# Fitting a minibinder to a lipocalin-like protein

A tryptophan, with the broadest ring any side chain can offer, sits in one strand of our target, a lipocalin-like domain-containing protein from Dokdonia. Elsewhere the strands carry tyrosines, isoleucines and charges of both signs. What should a 68-residue minibinder present to such a mixed surface?

The target's sequence is: MKKLVYTLIALLILSCSSSPQEKLANISGYWEIASIEMPDGTTRTYGMSQNIDFFEINEDGTGVRKKVQPNALGEFITSNDSENINTIIEDDILILSYTTALDNWQETVKKASKEELILINKDDIIYKYRRYQPLIIE

The starting binder's sequence is: MKKIIKKIIEILKKIAIYIEENILPPAPKTPYYKKGSEEYDKYNGNPKPQIFFKIAIILKKLIKILKQ

This is the structural model for those sequences.
Amino acid sequence: MKKLVYTLIALLILSCSSSPQEKLANISGYWEIASIEMPDGTTRTYGMSQNIDFFEINEDGTGVRKKVQPNALGEFITSNDSENINTIIEDDILILSYTTALDNWQETVKKASKEELILINKDDIIYKYRRYQPLIIE
Amino acid sequence: MKKIIKKIIEILKKIAIYIEENILPPAPKTPYYKKGSEEYDKYNGNPKPQIFFKIAIILKKLIKILKQ
């Protein structure tokens, strides 16, 4: 009885983390870099950025990432360049696989909520983003 | 709103738009640098914004205050 209860409690605690599908549902949109943490723990924080990241994830798990520049009119200025995304779910881990003409690489989605995105690359560099809040003059 | 405040807002608007269209660098490109290069790390690290970007932000915030 007690061992079963402890096992059930431990399983409930482990199940509190968001699923890959929940994370995937929150990735699309505009994201501003908030901090970058190096493997040695040193951290660089960022205020308002001139360039932000745009993600679009399609229902089939494909998508794009591009750098965009918001302006005073509420437009997002960009080039035609982008990084292609394929999403991969392995062992309950959500991975973004990026492809350009010259390279490919991956990032693990540690967190993706309505307000925060955390990506980790292969070198254990942690990229923390906040959802972009436009500063529009009308 | 007082006529003077409206005129000040229009001037600040014109300055902010001028900075964004003529002084700030062009639209960003995706990085095409080889992974592990200095250029890749610098570009992915989101470089420090230009001083004129900070000025434009201050102007936009001031316009919002003046319109209250």

Every structure here, and every effect on binding, comes from computation rather than experiment. Each round mutates the parent, meaning the best design so far, and mutations always refer to the binder. The starting design cannot be placed reliably on the target, so we begin with no contacts to consult.

## The binder's long loop and the helices around it

Does K29Q + Y32R + Y40M reduce the binder's affinity for the target? Yes, predicted affinity falls. The long loop after the first helix loses a positive charge at position 29 and gains one at 32, while both this loop and the second helix give up an aromatic ring. Neither parent nor variant has a dependable placement, so contacts cannot explain the decline.

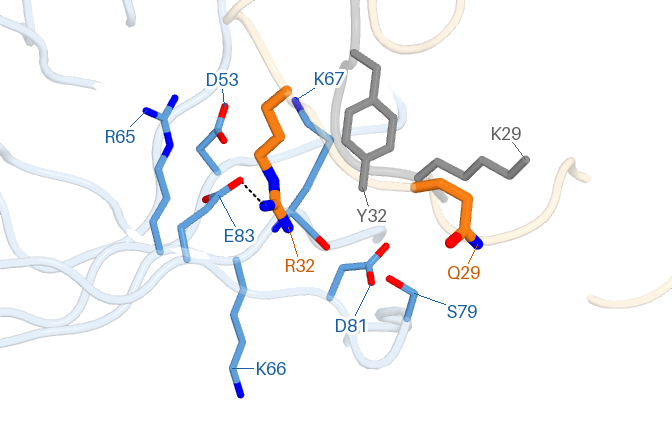
Y32R and K29Q are shown with target residues including R65, K67 and D81, with old side chains in gray, new ones in orange and the target's residues in blue. Throughout, dashed lines are the polar contacts of just the one model drawn; the text follows the consensus of the predictions, so the two can differ.

May I ask whether Y32F + K60Q + K61R loosens the binder's hold? Yes, the modelled hold is weaker. Loop residue 32 loses its hydroxyl, and in the third helix one lysine becomes a neutral amide while its neighbour stays positive as arginine. The binder's position remains uncertain, and no single mutation can be blamed.

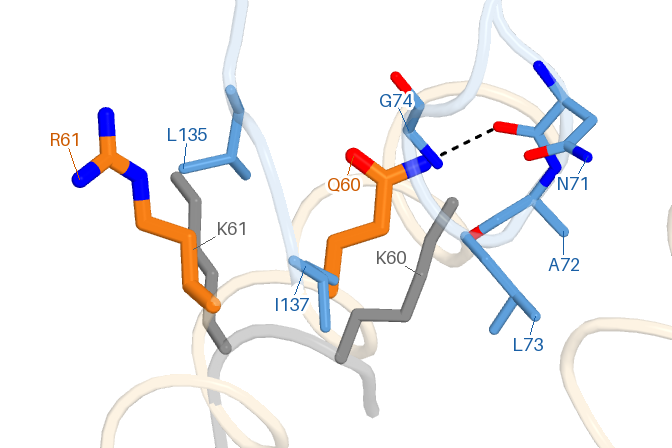
K60Q and K61R appear with target residues including A72, L135 and I137.

Does the K13N + K29A + Y43R variant gain or lose affinity compared with the parent? It is predicted to lose affinity. Lysines leave the first helix and the long loop, and arginine replaces a ring in the second helix. There are no trustworthy contacts to say which change matters.

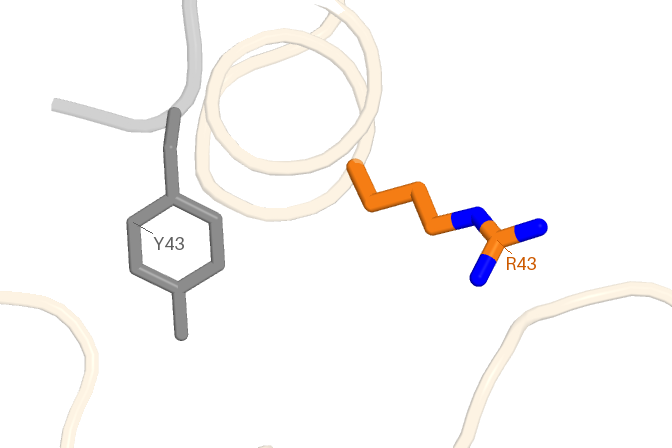
Y43R is shown with no target residue near enough to draw.

Is the binder improved by Y32F + K35I + K60N? It appears not, as computed binding worsens. The long loop becomes more hydrophobic at two positions, and the third helix trades a long, charged side chain for a short amide. The variant still finds no settled place on the target.

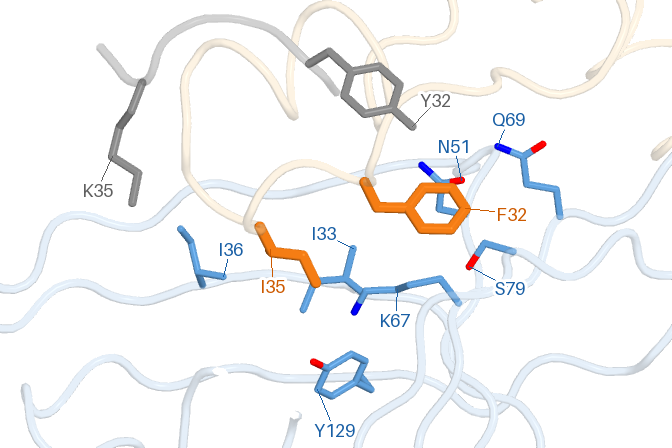
K35I and Y32F appear with target residues including I33, I36, K67 and Y129.

After E20I + F53S + K60I, how well does the binder bind? Less well than before, the prediction says. Isoleucine replaces a charged residue in both the first and third helices, and the third also loses a phenyl ring. Isoleucine branches close to the backbone and suits a helix a little less than these long side chains often do, but without reliable contacts the cause stays open.

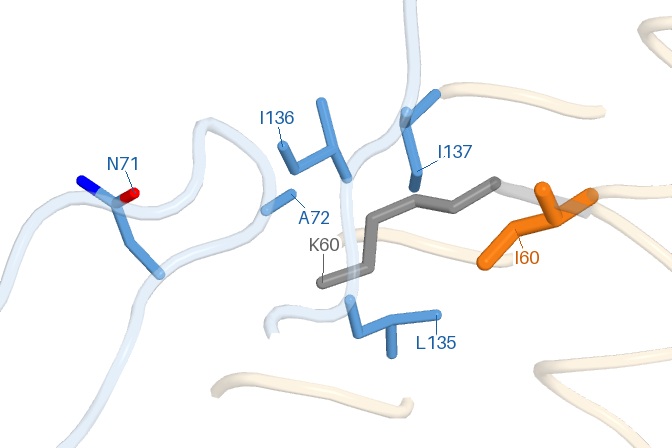
K60I is shown with target residues N71, A72, L135, I136 and I137.

What is your verdict on P28V + K60L + K61F: a help, a hindrance or neither? A hindrance to predicted binding. Valine frees a loop backbone that proline restrains, and two lysines of the third helix turn hydrophobic. In this combination, the extra nonpolar surface brings no well-defined complex.

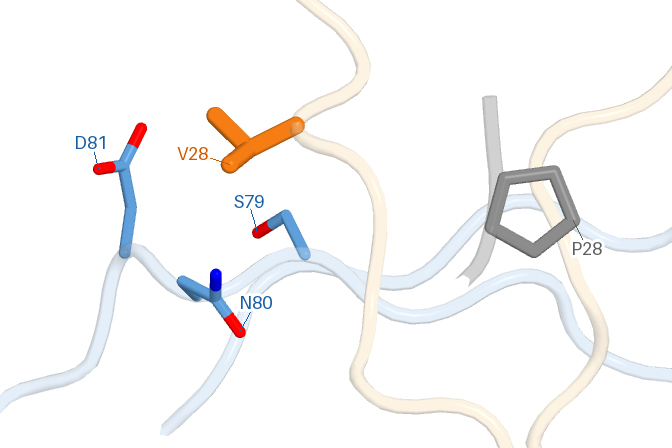
P28V is shown with target residues S79, N80 and D81.

## The binder's helices and connecting loops

Does E20M reduce affinity for the target? Yes, modelled affinity decreases. This lone mutation replaces a carboxylate in the first helix with a flexible, nonpolar side chain. We can infer that glutamate's charge or hydrogen bonding is useful, although neither structure is certain enough to identify a partner.

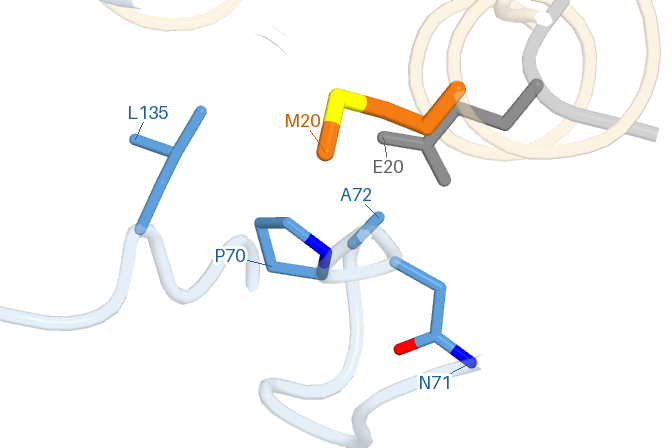
E20M is shown with target residues P70, N71, A72 and L135.

If you don't mind the question, does K13E + T30S + N46S weaken the binder's grip? Yes, the grip is expected to weaken. A charge reverses in the first helix, and two loop residues shrink to serine. With the binding arrangement unresolved, their effects cannot be told apart.

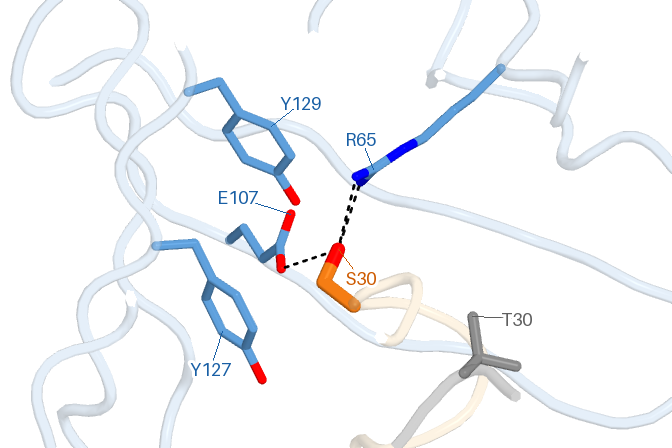
T30S appears with target residues R65, E107, Y127 and Y129.

Compared with the parent, does K34G + K35M gain or lose affinity? It loses predicted affinity. Two neighbouring positive charges leave the long loop, and glycine adds backbone freedom. Either could be costly, but no dependable contacts decide the matter.

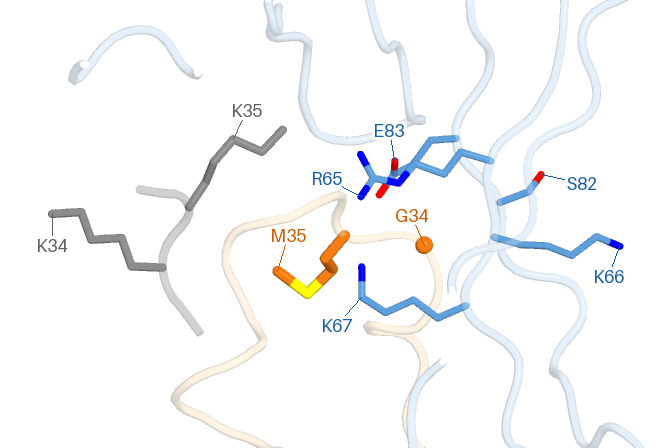
K35M and K34G appear with target residues including R65, K66 and E83.

Does F53I make this a better binder? Apparently not, since modelled binding declines. This position in the third helix stays hydrophobic but exchanges a flat ring for a smaller, branched side chain. The placement is still unclear, yet the result suggests that hydrophobicity alone is not enough here.

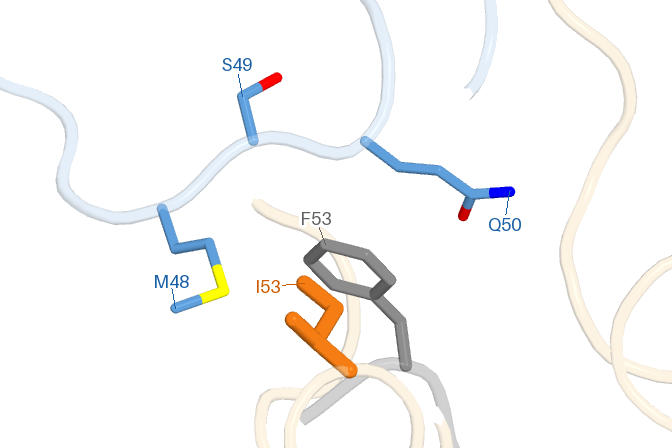
F53I is shown with target residues M48, S49 and Q50.

How well does the binder bind after F53S? Probably less well than the parent, going by the computation. Serine removes most of the side chain and makes the remainder polar. Again we have no contacts to read, but since both isoleucine and serine fall short, phenylalanine's size or shape plausibly matters.

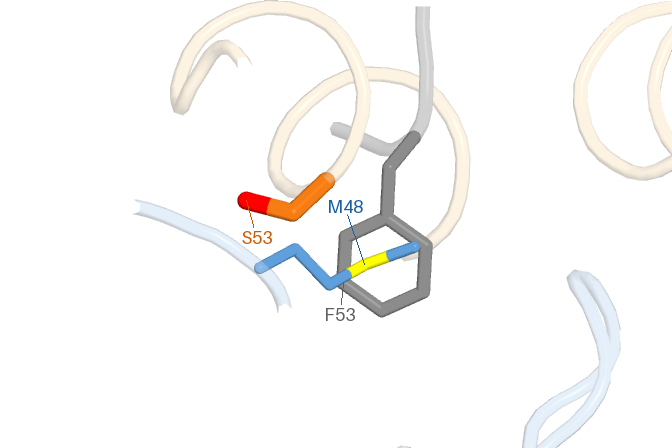
F53S is shown with the target's M48.

Would you call N46S a help, a hindrance or neither? It is a predicted hindrance. In the loop before the third helix, serine offers less reach and fewer hydrogen-bonding groups than asparagine. That is a possible reason, though no reliable structure backs it. The starting design remains the parent.

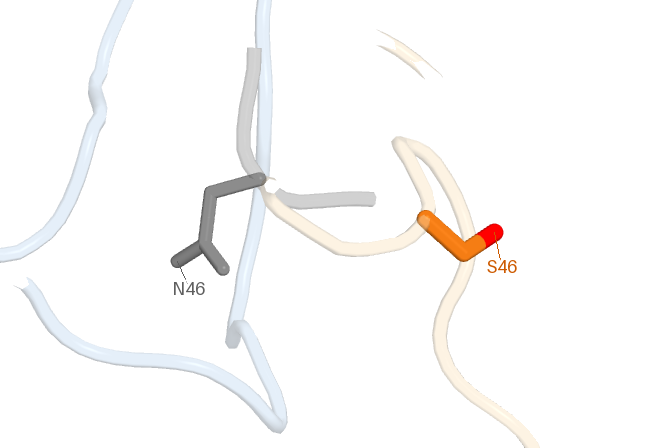
N46S is shown with no target residue close enough to include.

## The target's strands, loops and tail

Does A27P + D41E + K61I reduce the binder's affinity? No, predicted affinity increases, and the binder now takes up a well-defined position. In the long loop, the binder's P27 rests against the target's Q69, I77 and T78. In the second helix, E41 hydrogen-bonds to the target's Y127 and, through its own backbone, to the target's Y46. In the third helix, I61 only grazes the target's L135.

Proline may stiffen the loop in a shape that fits, and glutamate's extra methylene may give it reach that aspartate lacks. The three mutations arrive together, however, so none earns the credit alone. All are carried forward in the new parent.

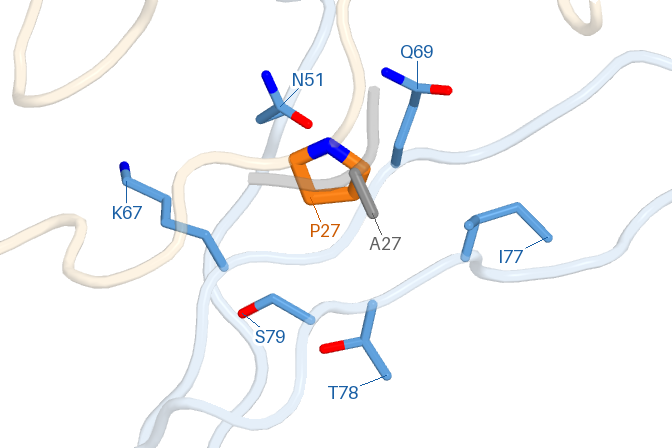
A27P is shown with target residues including Q69, I77 and T78.

May I ask if K13Q + Q50Y + K64Y lessens the binder's hold? Yes, the modelled hold is far weaker, and the variant can no longer be placed with confidence. In the parent, K13 of the first helix lies against the target's I137 and hydrogen-bonds to the backbone of its E138. K64 of the third helix leans on the target's L135, while the binder's loop residue Q50 merely brushes the target's own Q50.

Both lysines thus meet the target's C-terminal tail. Lysine may suit that hydrophobic stretch and its acidic end because it combines a nonpolar stem with a positive tip. The added bulk at binder position 50 could also contribute. The parent stays.

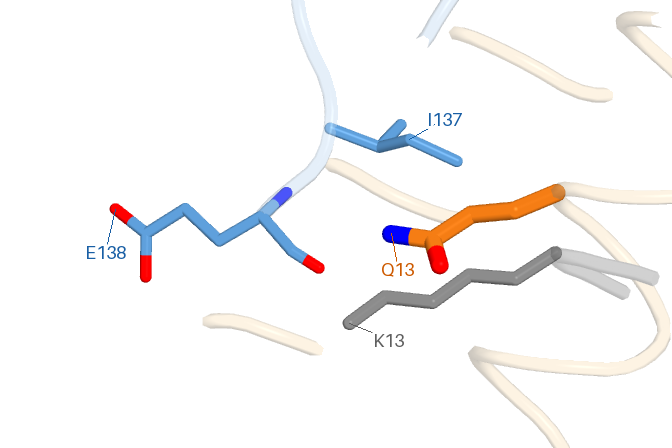
K13Q is shown with target residues I137 and E138.

Does T30I + K35Y gain or lose affinity relative to the parent? It gains, by prediction. At loop position 30, isoleucine keeps threonine's backbone hydrogen bond and packing with the target's D81, and extends that packing to the target's S82 and E83. Farther along, the binder's K35 forms a salt bridge with the target's E107 but also sits near the like charge of its R65. Tyrosine instead lies against the target's tryptophan, W105, and hydrogen-bonds to its E107 and N121.

A reasonable reading is that a neutral ring with a hydroxyl keeps a polar link, avoids repulsion and adds packing, though its share cannot be separated from isoleucine's. The pair comes out ahead despite a lost hydrogen bond between the binder's N46 and the target's N51, and both mutations join the parent.

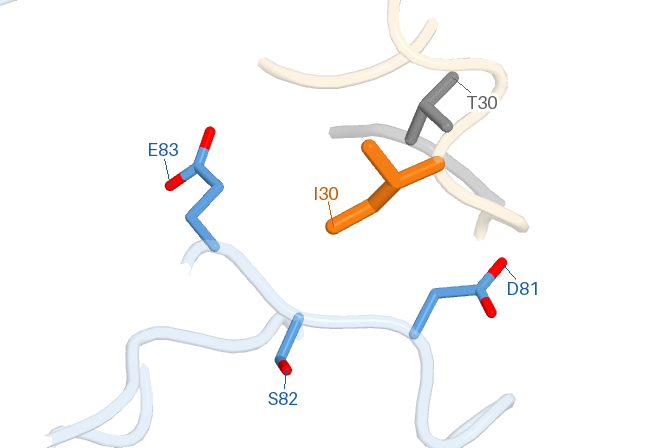
T30I is shown with target residues D81, S82 and E83.

Is the binder improved by K60F? It appears not: computed binding is far worse, and the complex loses its defined arrangement. The parent's K60, in the third helix, nestles against the target's A72, L135 and I137. These nonpolar neighbours might seem to invite phenylalanine, but a rigid ring may not fit where a slender, flexible chain does, or the charge itself may matter. Glutamine, asparagine, isoleucine and leucine at this position also appear in losing variants, though always with other mutations. Lysine stays.

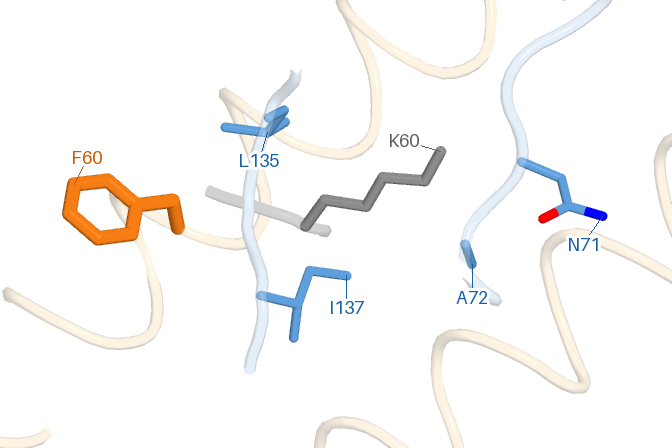
K60F is shown with target residues N71, A72, L135 and I137.

After Y35H + N44Q + P47F, how well does the binder bind? It is expected to bind far less well, and its placement becomes unreliable. All three positions lie in loops. Histidine is shorter than tyrosine and may be unable to cover the target's W105 while reaching its E107 and N121. The parent's N44 makes only glancing contact with the target's K67, and P47 has no lasting partner, but changing them could reshape their loop. The blame cannot be divided, and none of the three is kept.

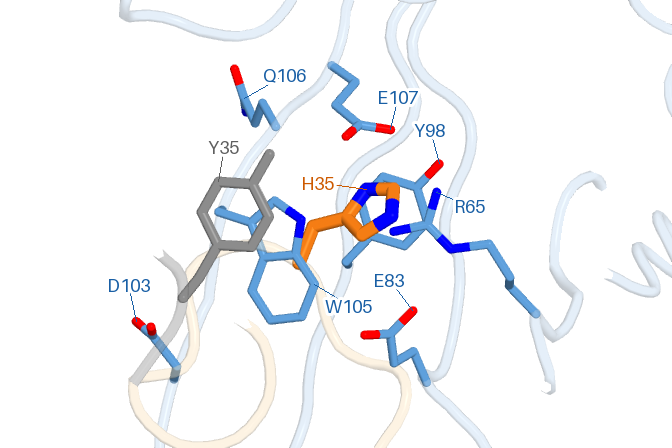
Y35H appears with target residues including R65, D103, W105 and E107.

## The edges of the interface

What is your verdict on A16I: a help, a hindrance or neither? A large help to predicted binding. The binder's A16, in the first helix, has no consistent contact with the target, and isoleucine only just reaches the target's A72. Other contacts appear at a distance: the binder's P28 meets the target's N51, its K42 lies against the target's R44, and its K67 hydrogen-bonds to the backbone of the target's I137.

The light local contact hardly explains so large a gain. Perhaps the bigger side chain adjusts how the binder's helices pack, seating the whole protein better. A16I is carried forward.

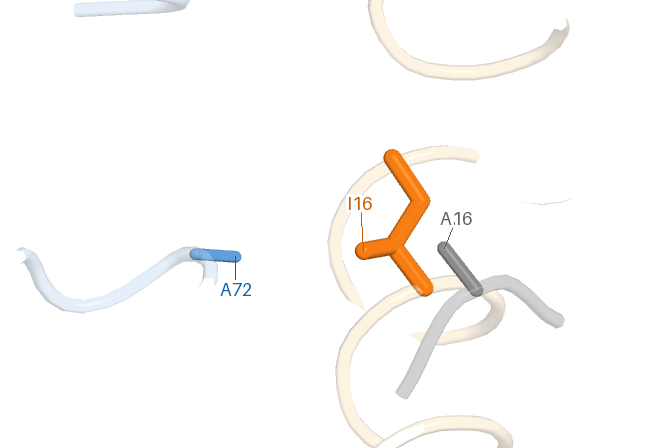
A16I is shown with the target's A72.

Does P31K + Q50F reduce affinity for the target? Yes, computed affinity decreases. Neither loop position has a steady partner in the parent. Afterwards, K31 just skims the target's D81, and F50 still finds nothing. The binder's P28 gains a backbone hydrogen bond to the target's S79, but its K34 loses a salt bridge with the target's D103, and its Y35 loses both packing and a hydrogen bond with the target's E107. Removing proline may let the loop shift, disturbing contacts a few residues away, though Q50F is not ruled out. The parent is retained.

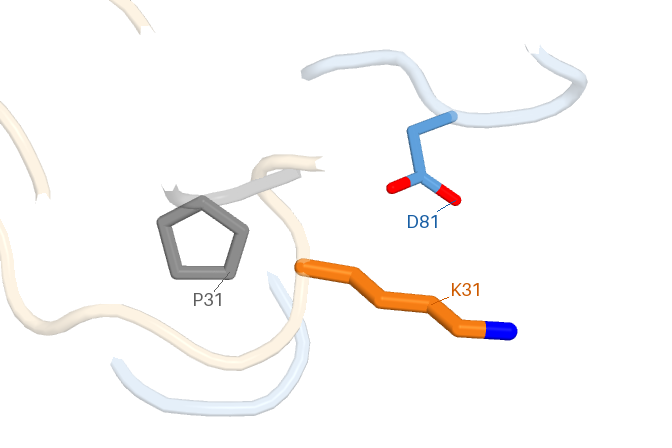
P31K is shown with the target's D81.

## The interface as a whole

The best design carries A16I + A27P + T30I + K35Y + D41E + K61I. It is predicted to bind far better than the starting design, with a confidently modelled interface.

Its sequence is: MKKIIKKIIEILKKIIIYIEENILPPPPKIPYYKYGSEEYEKYNGNPKPQIFFKIAIILKILIKILKQ

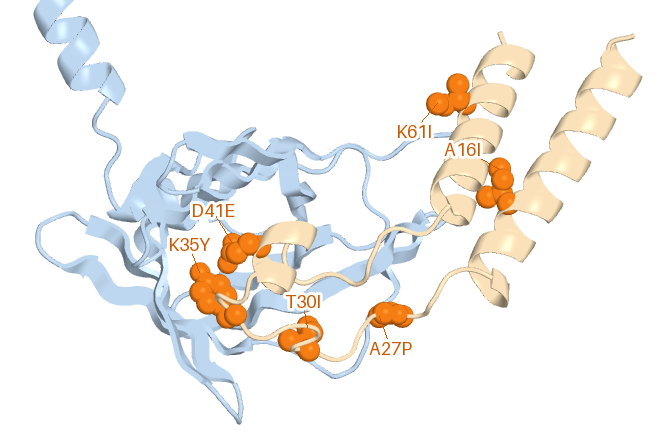
The final complex is shown with the target in pale blue, the binder in pale orange and the side chains that differ from the start as orange spheres.

So what does this target want from a binder? In the long loop, the predictions favor a proline-rich stretch followed by hydrophobic and polar anchors. The backbones of P25 and P26 hydrogen-bond to the target's Q69, P27 covers its I77 and T78, and P28 meets its N51 and K67. A branched hydrophobe at binder position 30 lies along the target's K66, K67, D81 and E83. A positive charge at 34 pairs with the target's D103, and tyrosine at 35 supplies a ring for its W105 and hydrogen bonds for its E107 and N121.

Through the second helix and the next loop, the models favor a ring at binder position 40 and glutamate at 41, both against the target's Y127. Short amides at 44 and 46 hydrogen-bond to the target's D53, N51 and K67. In the first helix, isoleucine is preferred to alanine at 16, and glutamate at 20 reaches the backbone of the target's A72. In the third, phenylalanine at 53 spreads over the target's M48, S49 and Q50, while lysines at 60, 64 and 67 join I63 along the target's tail.

The predictions argue against a phenyl ring at binder position 60, a smaller side chain at 53 or 46, and methionine at 20. Less certainly, because those mutations come in groups, they discourage replacing the loop prolines, Y35 or the other lysines that meet the tail.